The nanobody studied here covers a helix and the neighbouring loop on a universal stress protein from Aneurinibacillus. The helix displays aromatic side chains among glutamates, while the loop offers prolines and branched hydrophobic residues. All structures and binding outcomes below are computational estimates, and none has been measured.

Target: MYHHILLAYDGSEHAKRAAEKAAEIADQFKTAVTVVTAYPKSPSHILGAKPITEEEMEAYWEEKATEIADLFLNHGVSFSKVVRAEDPKSLILDTAEELDVDLIILGSRGLSNYARLMLGGVSQAITQHAECDVLVVK

Starting nanobody: QVQLVESGGGLVQPGGSLRLSCAASGFTSRILLMNWYRQVPGQGLEWVTSITFFGTTYYADSVKGRFTVSRDNPKSTVSLQMNSLKPEDTGVYYCMALDYDGGFNEHWGQGTQVTVSS

Modelled complex:
């Protein structure tokens, strides 16, 4: 029986399918969900343009993490967000440990025909290093 | 497919005005930053202005007070209002959209010519 689900979410189509699965599972088990969105630091190089501020980067990714709020609301699932400029593997694993998460849900990425049978770098690292169950949604 | 299409260029006398548009389509993720660059004859590519996802604007010193960038989110367009045009503003103007999908990606339009001359 799951009590706390971590959803890794970056706004990709794979991540949106993972979010739908997370909402279904959390609804079934009446489980809390923590949505984790790791994002890159603002690029320092954009051909002479001034950099996007870190405040605007955070706001952009906060809104992206919020775009699935109605999905959880419609399932009656409570959720919280962790949105930080960090390496996704580290943020996911550290948050899972801190919150005593018992299921991590994340999407895979689409690659070449051969690579479609293989996990992306983040999902590979999470399945190898997580101390709880991991669900990779295709 | 991602596309950016500039329009609104043309010939104008010094002191005149032009309004450029950049229509964006085919994006699956939200655009972080929309930029205008220009290629001035005999010079490299020059950054002109930017507008962020939340509408914050930045301008090169050479165009501050004369140019205004704005966006129309329902139409997925970014506009550049250019007033008090000078011959040194002559060039090909490009829009560039920066998004993030597993990495930062630059998407460029084909450019529109602006000529400021008597």
């Amino acid at each position: 029986m799951y009590h706390h689900i971590l959803l890794a979410y970056d706004g990709s189509e794979h991540a949106k399918r993972a979010a739908e699965k997370a909402a279904e599972i959390a609804d079934q088990f009446k489980t809390a969900v923590t949505v984790v969105t790791a994002y890159p630091k603002s690029p320092s190089h954009i051909l002479g343009a001034k950099p996007i501020t870190e405040e605007e980067m955070e706001a952009y990714w906060e809104e992206k993490a919020t775009e699935i709020a109605d999905l959880f609301l419609n399932h009656g699932v409570s959720f919280s967000k962790v949105v930080r400029a960090e390496d996704p593997k580290s943020l996911i694993l550290d948050t899972a440990e801190e919150l005593d998460v018992d299921l991590i849900i994340l999407g895979s990425r689409g690659l070449s025909n051969y690579a479609r049978l293989m996990l992306g770098g983040v999902s590979q690292a999470i399945t190898q290093h997580a101390e709880c169950d991991v669900l990779v949604v295709k | 497919q991602v596309q950016l299409v500039e329009s609104g260029g043309g010939l104008v006398q010094p002191g005149g005005s032009l309004r450029l548009s950049c229509a964006a389509s085919g994006f699956t993720s939200r655009i972080l930053l929309m930029n205008w660059y220009r290629q001035v004859p005999g010079q490299g590519l020059e950054w002109v202005t930017s507008i962020t996802f939340f509408g914050t604007t930045y301008y090169a010193d050479s165009v501050k007070g004369r140019f205004t960038v704005s966006r129309d989110n329902p139409k997925s367009t970014v506009s550049l209002q250019m007033n008090s045009l000078k011959p040194e503003d002559t060039g090909v103007y490009y829009c560039m959209a920066l998004d993030y999908d597993g990495g930062f990606n630059e998407h460029w339009g084909q450019g529109t010519q602006v000529t400021v001359s008597s």

Residues are numbered sequentially along each chain, without an antibody numbering scheme. Every swap is in the nanobody, and each mutant is compared with the baseline, the best design so far.

## Mutant 1: T52N, Y100I, F104W

In CDR2, Thr52 hydrogen-bonds to and packs against the target's Glu56. In CDR3, Tyr100 rests on target Pro40 and Trp61, and Phe104 on Pro40, Pro43 and Met57. What happens when they become asparagine, isoleucine and tryptophan?

The modelled interaction gets much weaker. No reliable pose emerges, and the loss cannot be assigned to any one swap.

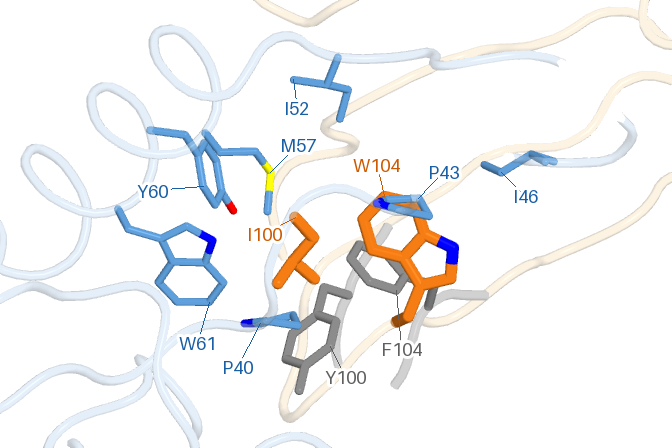
F104W and Y100I near target Pro40, Pro43, Met57 and Trp61, with old side chains gray, new ones orange and target residues blue. Each close-up shows one of several predicted models, with close polar atoms joined by dashes; only those that persist from model to model count as bonds in the text.

## Mutant 2: R30I, L32F, Y58Q

Two CDR1 residues meet the target's Tyr60: Arg30 through a backbone hydrogen bond, Leu32 through packing. Tyr58 in CDR2 lies against target Lys50. How do these three swaps fare?

The mutant ranks lower, and its placement is uncertain. Crowding by phenylalanine or loss of the ring beside Lys50 could each contribute.

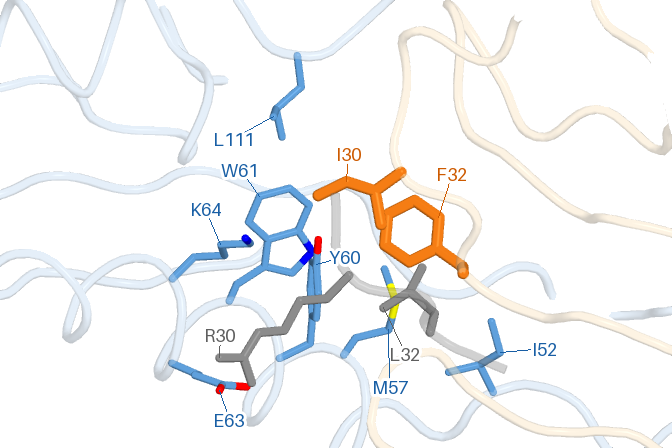
L32F and R30I with target Ile52, Tyr60, Glu63 and Lys64.

## Mutant 3: T52V, Y58F, F104K

The hydroxyl groups go from Thr52, partner of target Glu56, and from Tyr58, beside target Lys50. Lysine replaces Phe104 against the target's prolines and Met57. What is the effect?

This is expected to be a much weaker binder, with no dependable pose. Valine's side chain cannot hydrogen-bond, and lysine brings charge to a nonpolar patch, so either may be costly.

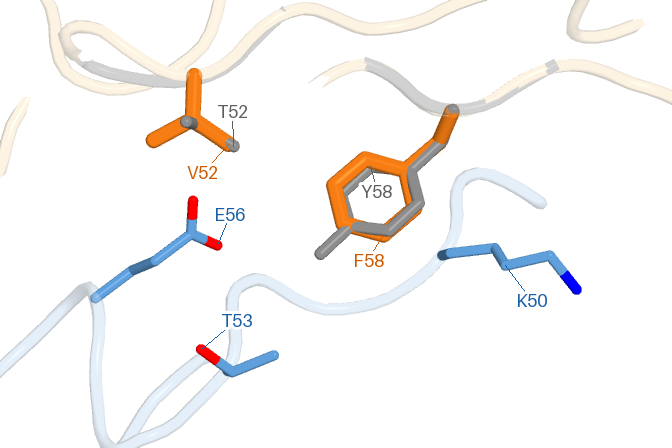
Y58F and T52V, overlaid on the earlier design's pose, with target Lys50, Thr53 and Glu56.

## Mutant 4: Y100L

Tyr100 packs against the target's Pro40 and Trp61. How does leucine, also hydrophobic, compare?

It ranks far lower, and the complex cannot be modelled with confidence. This lone swap shows that the position matters, probably because a flat ring fits against proline and tryptophan in a way a branched chain cannot.

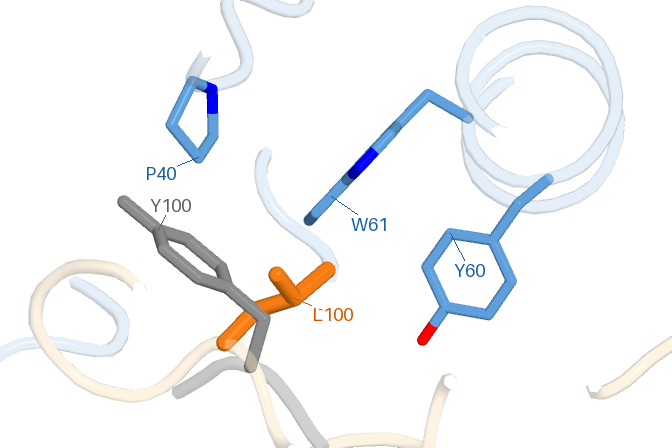
Y100L with target Pro40, Tyr60 and Trp61.

## Mutant 5: R30I, L32W, Y100R

Arg30 and Leu32, both contacting target Tyr60, become isoleucine and tryptophan. Arginine takes Tyr100's place by target Pro40 and Trp61. Which way does the prediction move?

The modelled interaction weakens sharply, leaving no trustworthy pose. Losing Tyr100 might be enough, though the CDR1 swaps may add to the damage.

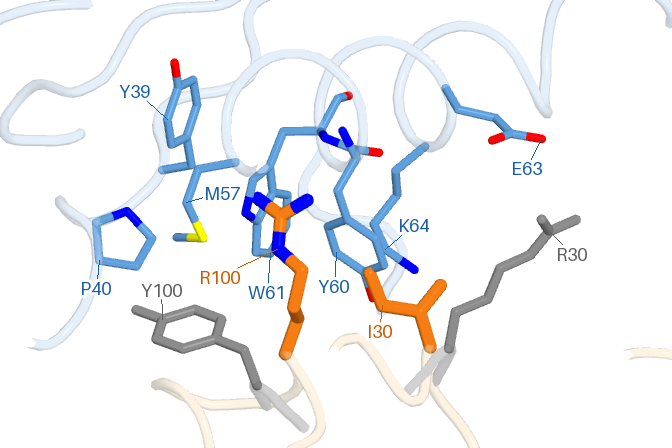
Y100R and R30I, superimposed on the earlier design's pose, with target Pro40, Tyr60, Trp61 and Glu63.

## Mutant 6: T52G

Thr52 both packs on and hydrogen-bonds to the target's Glu56. What follows from removing its side chain?

A weaker binder is expected, and its position is unresolved. Glycine offers neither a hydroxyl for the carboxylate nor a methyl for packing, which likely explains the drop.

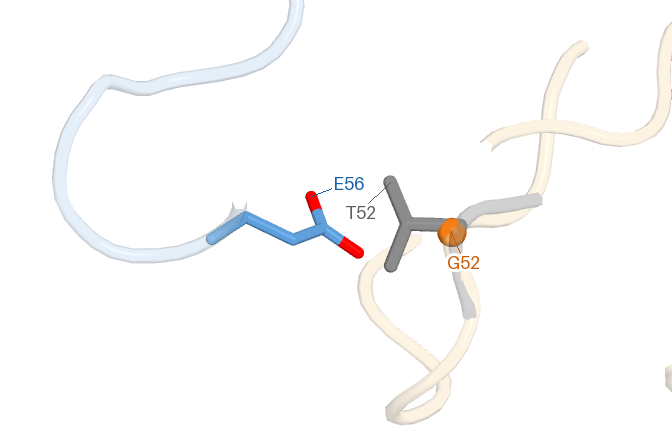
T52G beside target Glu56.

## Mutant 7: F54Y

Phe54 in CDR2 lies on Ala59 and Tyr60 of the target helix. What does adding a hydroxyl do?

The ranking stays about level. Tyr54 keeps that packing, reaches Glu56, and hydrogen-bonds to Glu63 and the backbone of Ala59 and Tyr60. These bonds may only repay the cost of displacing water. The baseline keeps Phe54.

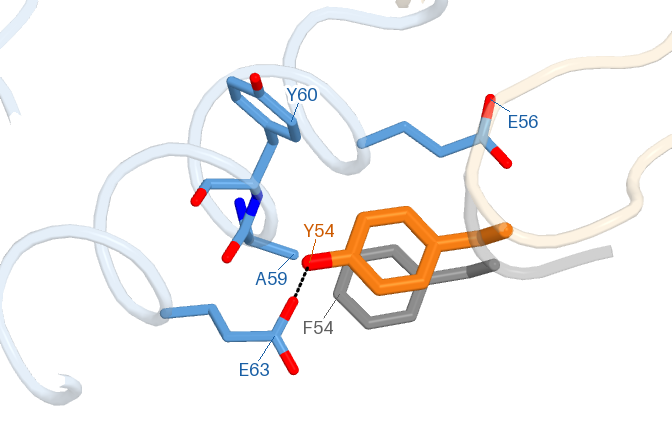
F54Y with target Glu56, Ala59, Tyr60 and Glu63.

## Mutant 8: F54V

How does a small, branched valine compare with the Phe54 ring on target Ala59 and Tyr60?

The modelled interaction gets stronger, and F54V enters the baseline. Val54 packs on Glu56 instead, while the nanobody's Phe53 gains contact with target Ala59, and its Leu32 with target Ile52. The smaller side chain may let its neighbours settle closer.

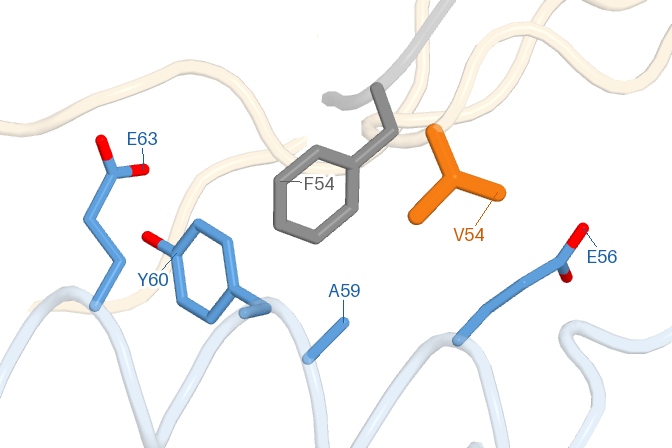
F54V alongside target Glu56, Ala59, Tyr60 and Glu63.

## Mutant 9: G102A

Gly102 in CDR3 only grazes the target's Arg109. What difference does a methyl group make?

The mutant ranks far lower and has no reliable pose. So faint an original contact does not explain a loss this large.

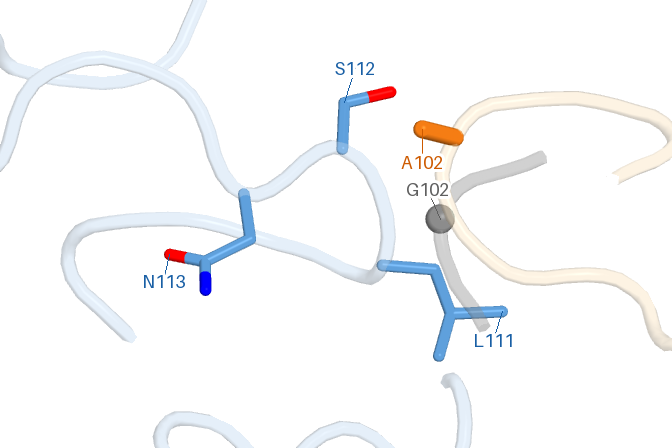
G102A near target Leu111, Ser112 and Asn113.

## Mutant 10: T52K, Y100V, D101Q

Lysine replaces Thr52 by target Glu56, and valine replaces Tyr100 by Pro40 and Trp61. Asp101, which just brushes target Ser12, becomes glutamine. How does this combination do?

Predicted binding is much weaker, with no clear placement. Lysine could in principle pair with Glu56, but two sensitive positions change together, obscuring each swap's effect.

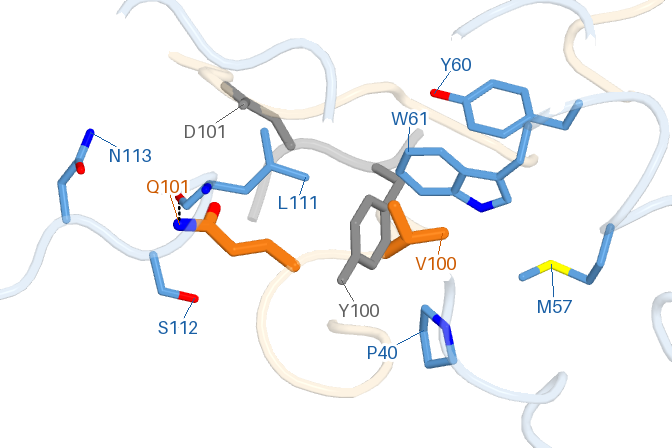
Y100V and D101Q with target Pro40, Trp61, Leu111 and Ser112.

## Mutant 11: V54L, L98F, N105H

Val54 packs on target Glu56. In CDR3, Leu98 now only skims target Ile46 and Ile52, and Asn105 has no lasting contact. What comes of enlarging all three?

This is expected to be a stronger binder, and all three swaps carry forward. Leu54 packs on Glu55, Glu56 and Ala59, with a backbone hydrogen bond to Glu56. Phe98 covers Pro43, Ile46 and Ile52, while His105 stays unengaged.

Elsewhere, the nanobody's Phe53 gains a backbone hydrogen bond to Glu56 and Asp99 bonds to Tyr60, while Arg30 and Thr56 lose their bonds to Tyr60 and Glu56, respectively. Fuller nonpolar packing is a plausible cause of the gain, but no swap is isolated.

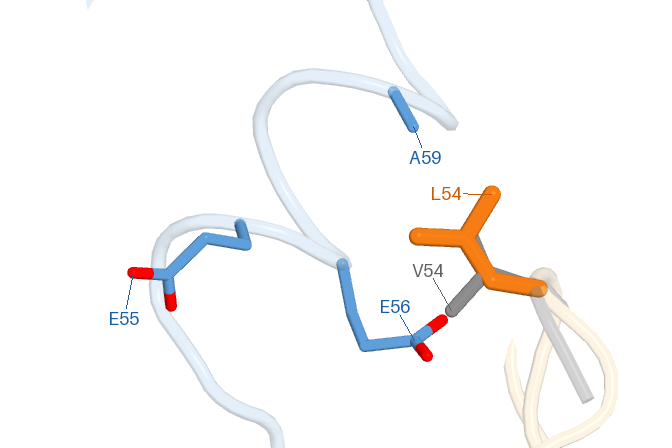
V54L with target Glu55, Glu56 and Ala59.

## Mutant 12: S29K

Ser29 in CDR1 hydrogen-bonds to the target's Lys64. How does a positive charge fare here?

The modelled interaction is essentially unchanged. Lys29 forms a salt bridge with target Glu67 instead, apparently trading one polar contact for another of similar worth. Ser29 stays.

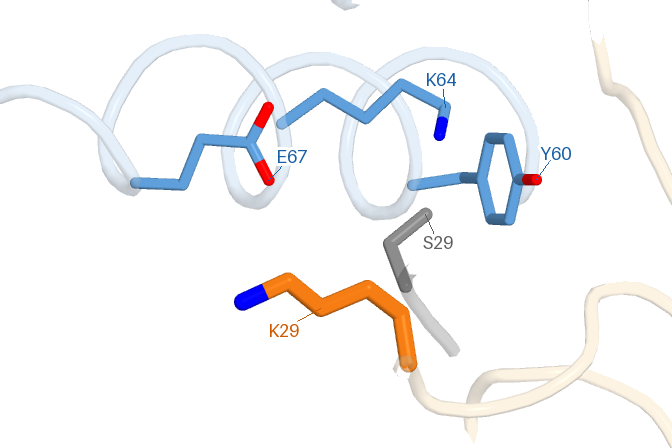
S29K with target Tyr60, Lys64 and Glu67.

## Mutant 13: I31F

Ile31 in CDR1 has only glancing contact with target Tyr60. What does an aromatic ring change?

The mutant ranks about the same and is not adopted. Phe31 remains just as marginal, and the nanobody's Leu33 loses its packing on target Ile52. The extra bulk seems to find little to cover.

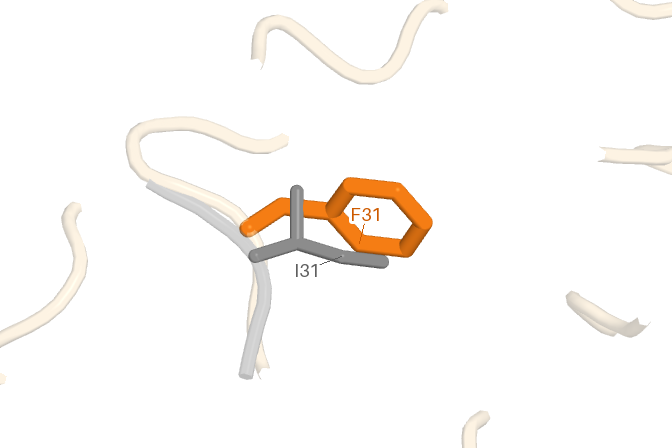
I31F, with no target residue near enough to be drawn.

## Mutant 14: L32N, F53Y, Y100W

Leu32 contacts target Ile52, Met57 and Tyr60. Phe53 packs on Ala59, Tyr60 and Glu63, with a backbone hydrogen bond to Glu56, and Tyr100 meets Pro40, Trp61 and Leu111. What results when the first turns polar and both rings grow?

A far weaker binder is predicted, without a credible pose. Asparagine may suit its hydrophobic surroundings poorly, or the larger rings may not fit.

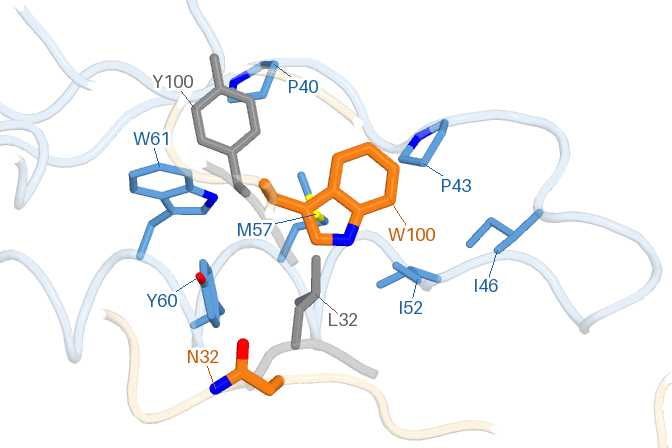
Y100W and L32N, laid onto the earlier design's pose, with target Pro40, Ile52, Met57, Tyr60 and Trp61.

## Mutant 15: G102R

Gly102 now lightly touches the target's Leu111 and Ser112. How does a long, charged arginine compare?

It ranks higher, and G102R joins the baseline. Arg102 makes no persistent contact itself. The nanobody's Tyr100 gains packing on target Met57 and Tyr60, plus a backbone hydrogen bond to Tyr60, while Leu32 leaves Met57 and Phe104 leaves Pro40 and Pro43. The benefit may come indirectly from CDR3 resettling. The contacts do not explain why alanine, in an earlier baseline, fares so differently.

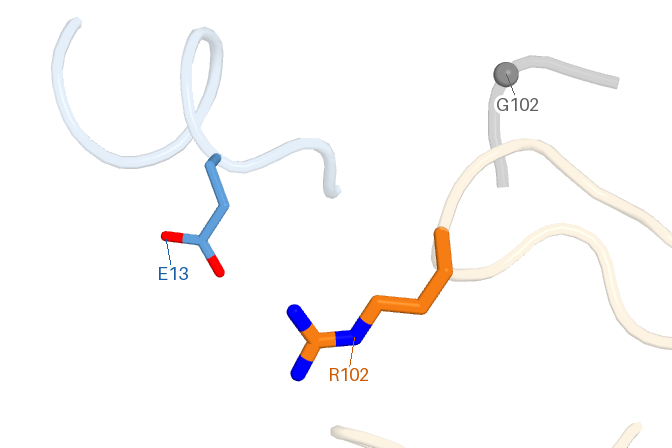
G102R near target Glu13, with the old binder overlaid on the new pose.

## Mutant 16: L54N

Leu54 packs on the target's Glu55, Glu56 and Ala59, and its backbone bonds to Glu56. What happens with asparagine, similar in size but polar?

The modelled interaction becomes much weaker. Asn54 holds no steady contact, and the nanobody's Thr52 and Phe53 lose their hold on Glu56, although Tyr58 gains a hydrogen bond to it. Nonpolar packing at position 54 probably helps seat CDR2 on the helix.

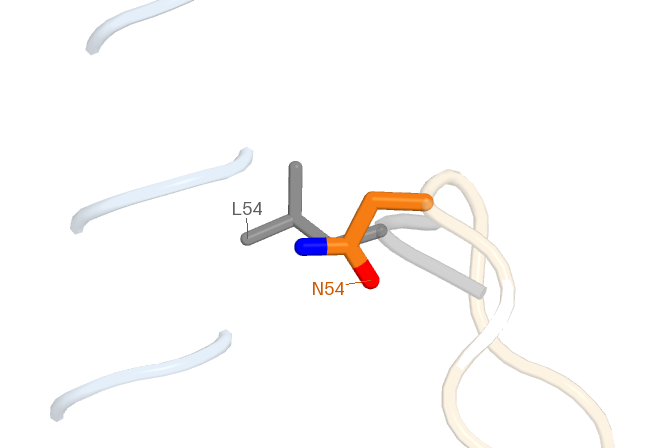
L54N, with the old binder overlaid on the new pose and no target residue close enough to show.

## What this target wants

The best design is mutant 15, carrying F54L, L98F, G102R and N105H relative to the start. It ranks far higher than the starting nanobody, and its interface is predicted with confidence.

Final nanobody: QVQLVESGGGLVQPGGSLRLSCAASGFTSRILLMNWYRQVPGQGLEWVTSITFLGTTYYADSVKGRFTVSRDNPKSTVSLQMNSLKPEDTGVYYCMAFDYDRGFHEHWGQGTQVTVSS

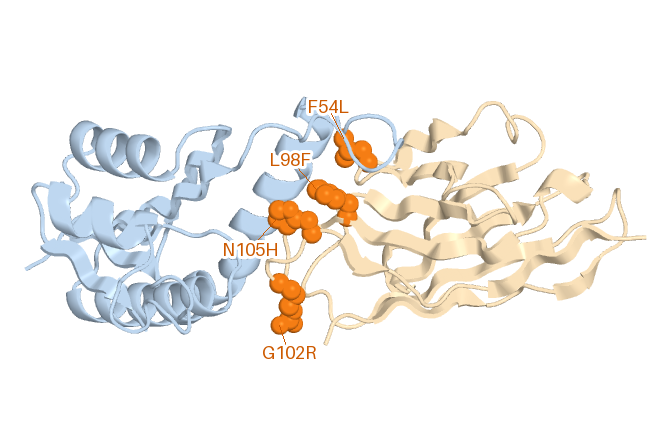
The whole final complex, with the target pale blue, the nanobody pale orange and side chains that differ from the start as orange spheres.

The predictions favor tyrosine at nanobody position 100, against target Pro40, Met57, Tyr60 and Trp61. Around target Glu56, they favor threonine's hydroxyl at 52 and a branched hydrophobic residue at 54. Arginine is preferred at 102, apparently for indirect reasons.

The nanobody's Leu32 and Phe53 add nonpolar packing on the helix, and Phe98 covers target Pro43, Ile46 and Ile52, though none is tested alone. Framework residues Tyr37, Trp47 and Trp108, never varied, hold the target loop from Ile46 to Lys50.

The predictions argue against replacing Tyr100, stripping the side chain from 52, or placing asparagine at 54 or alanine at 102. Extra hydrogen bonds from tyrosine at 54, a salt bridge at 29 and a ring at 31 bring no clear predicted gain.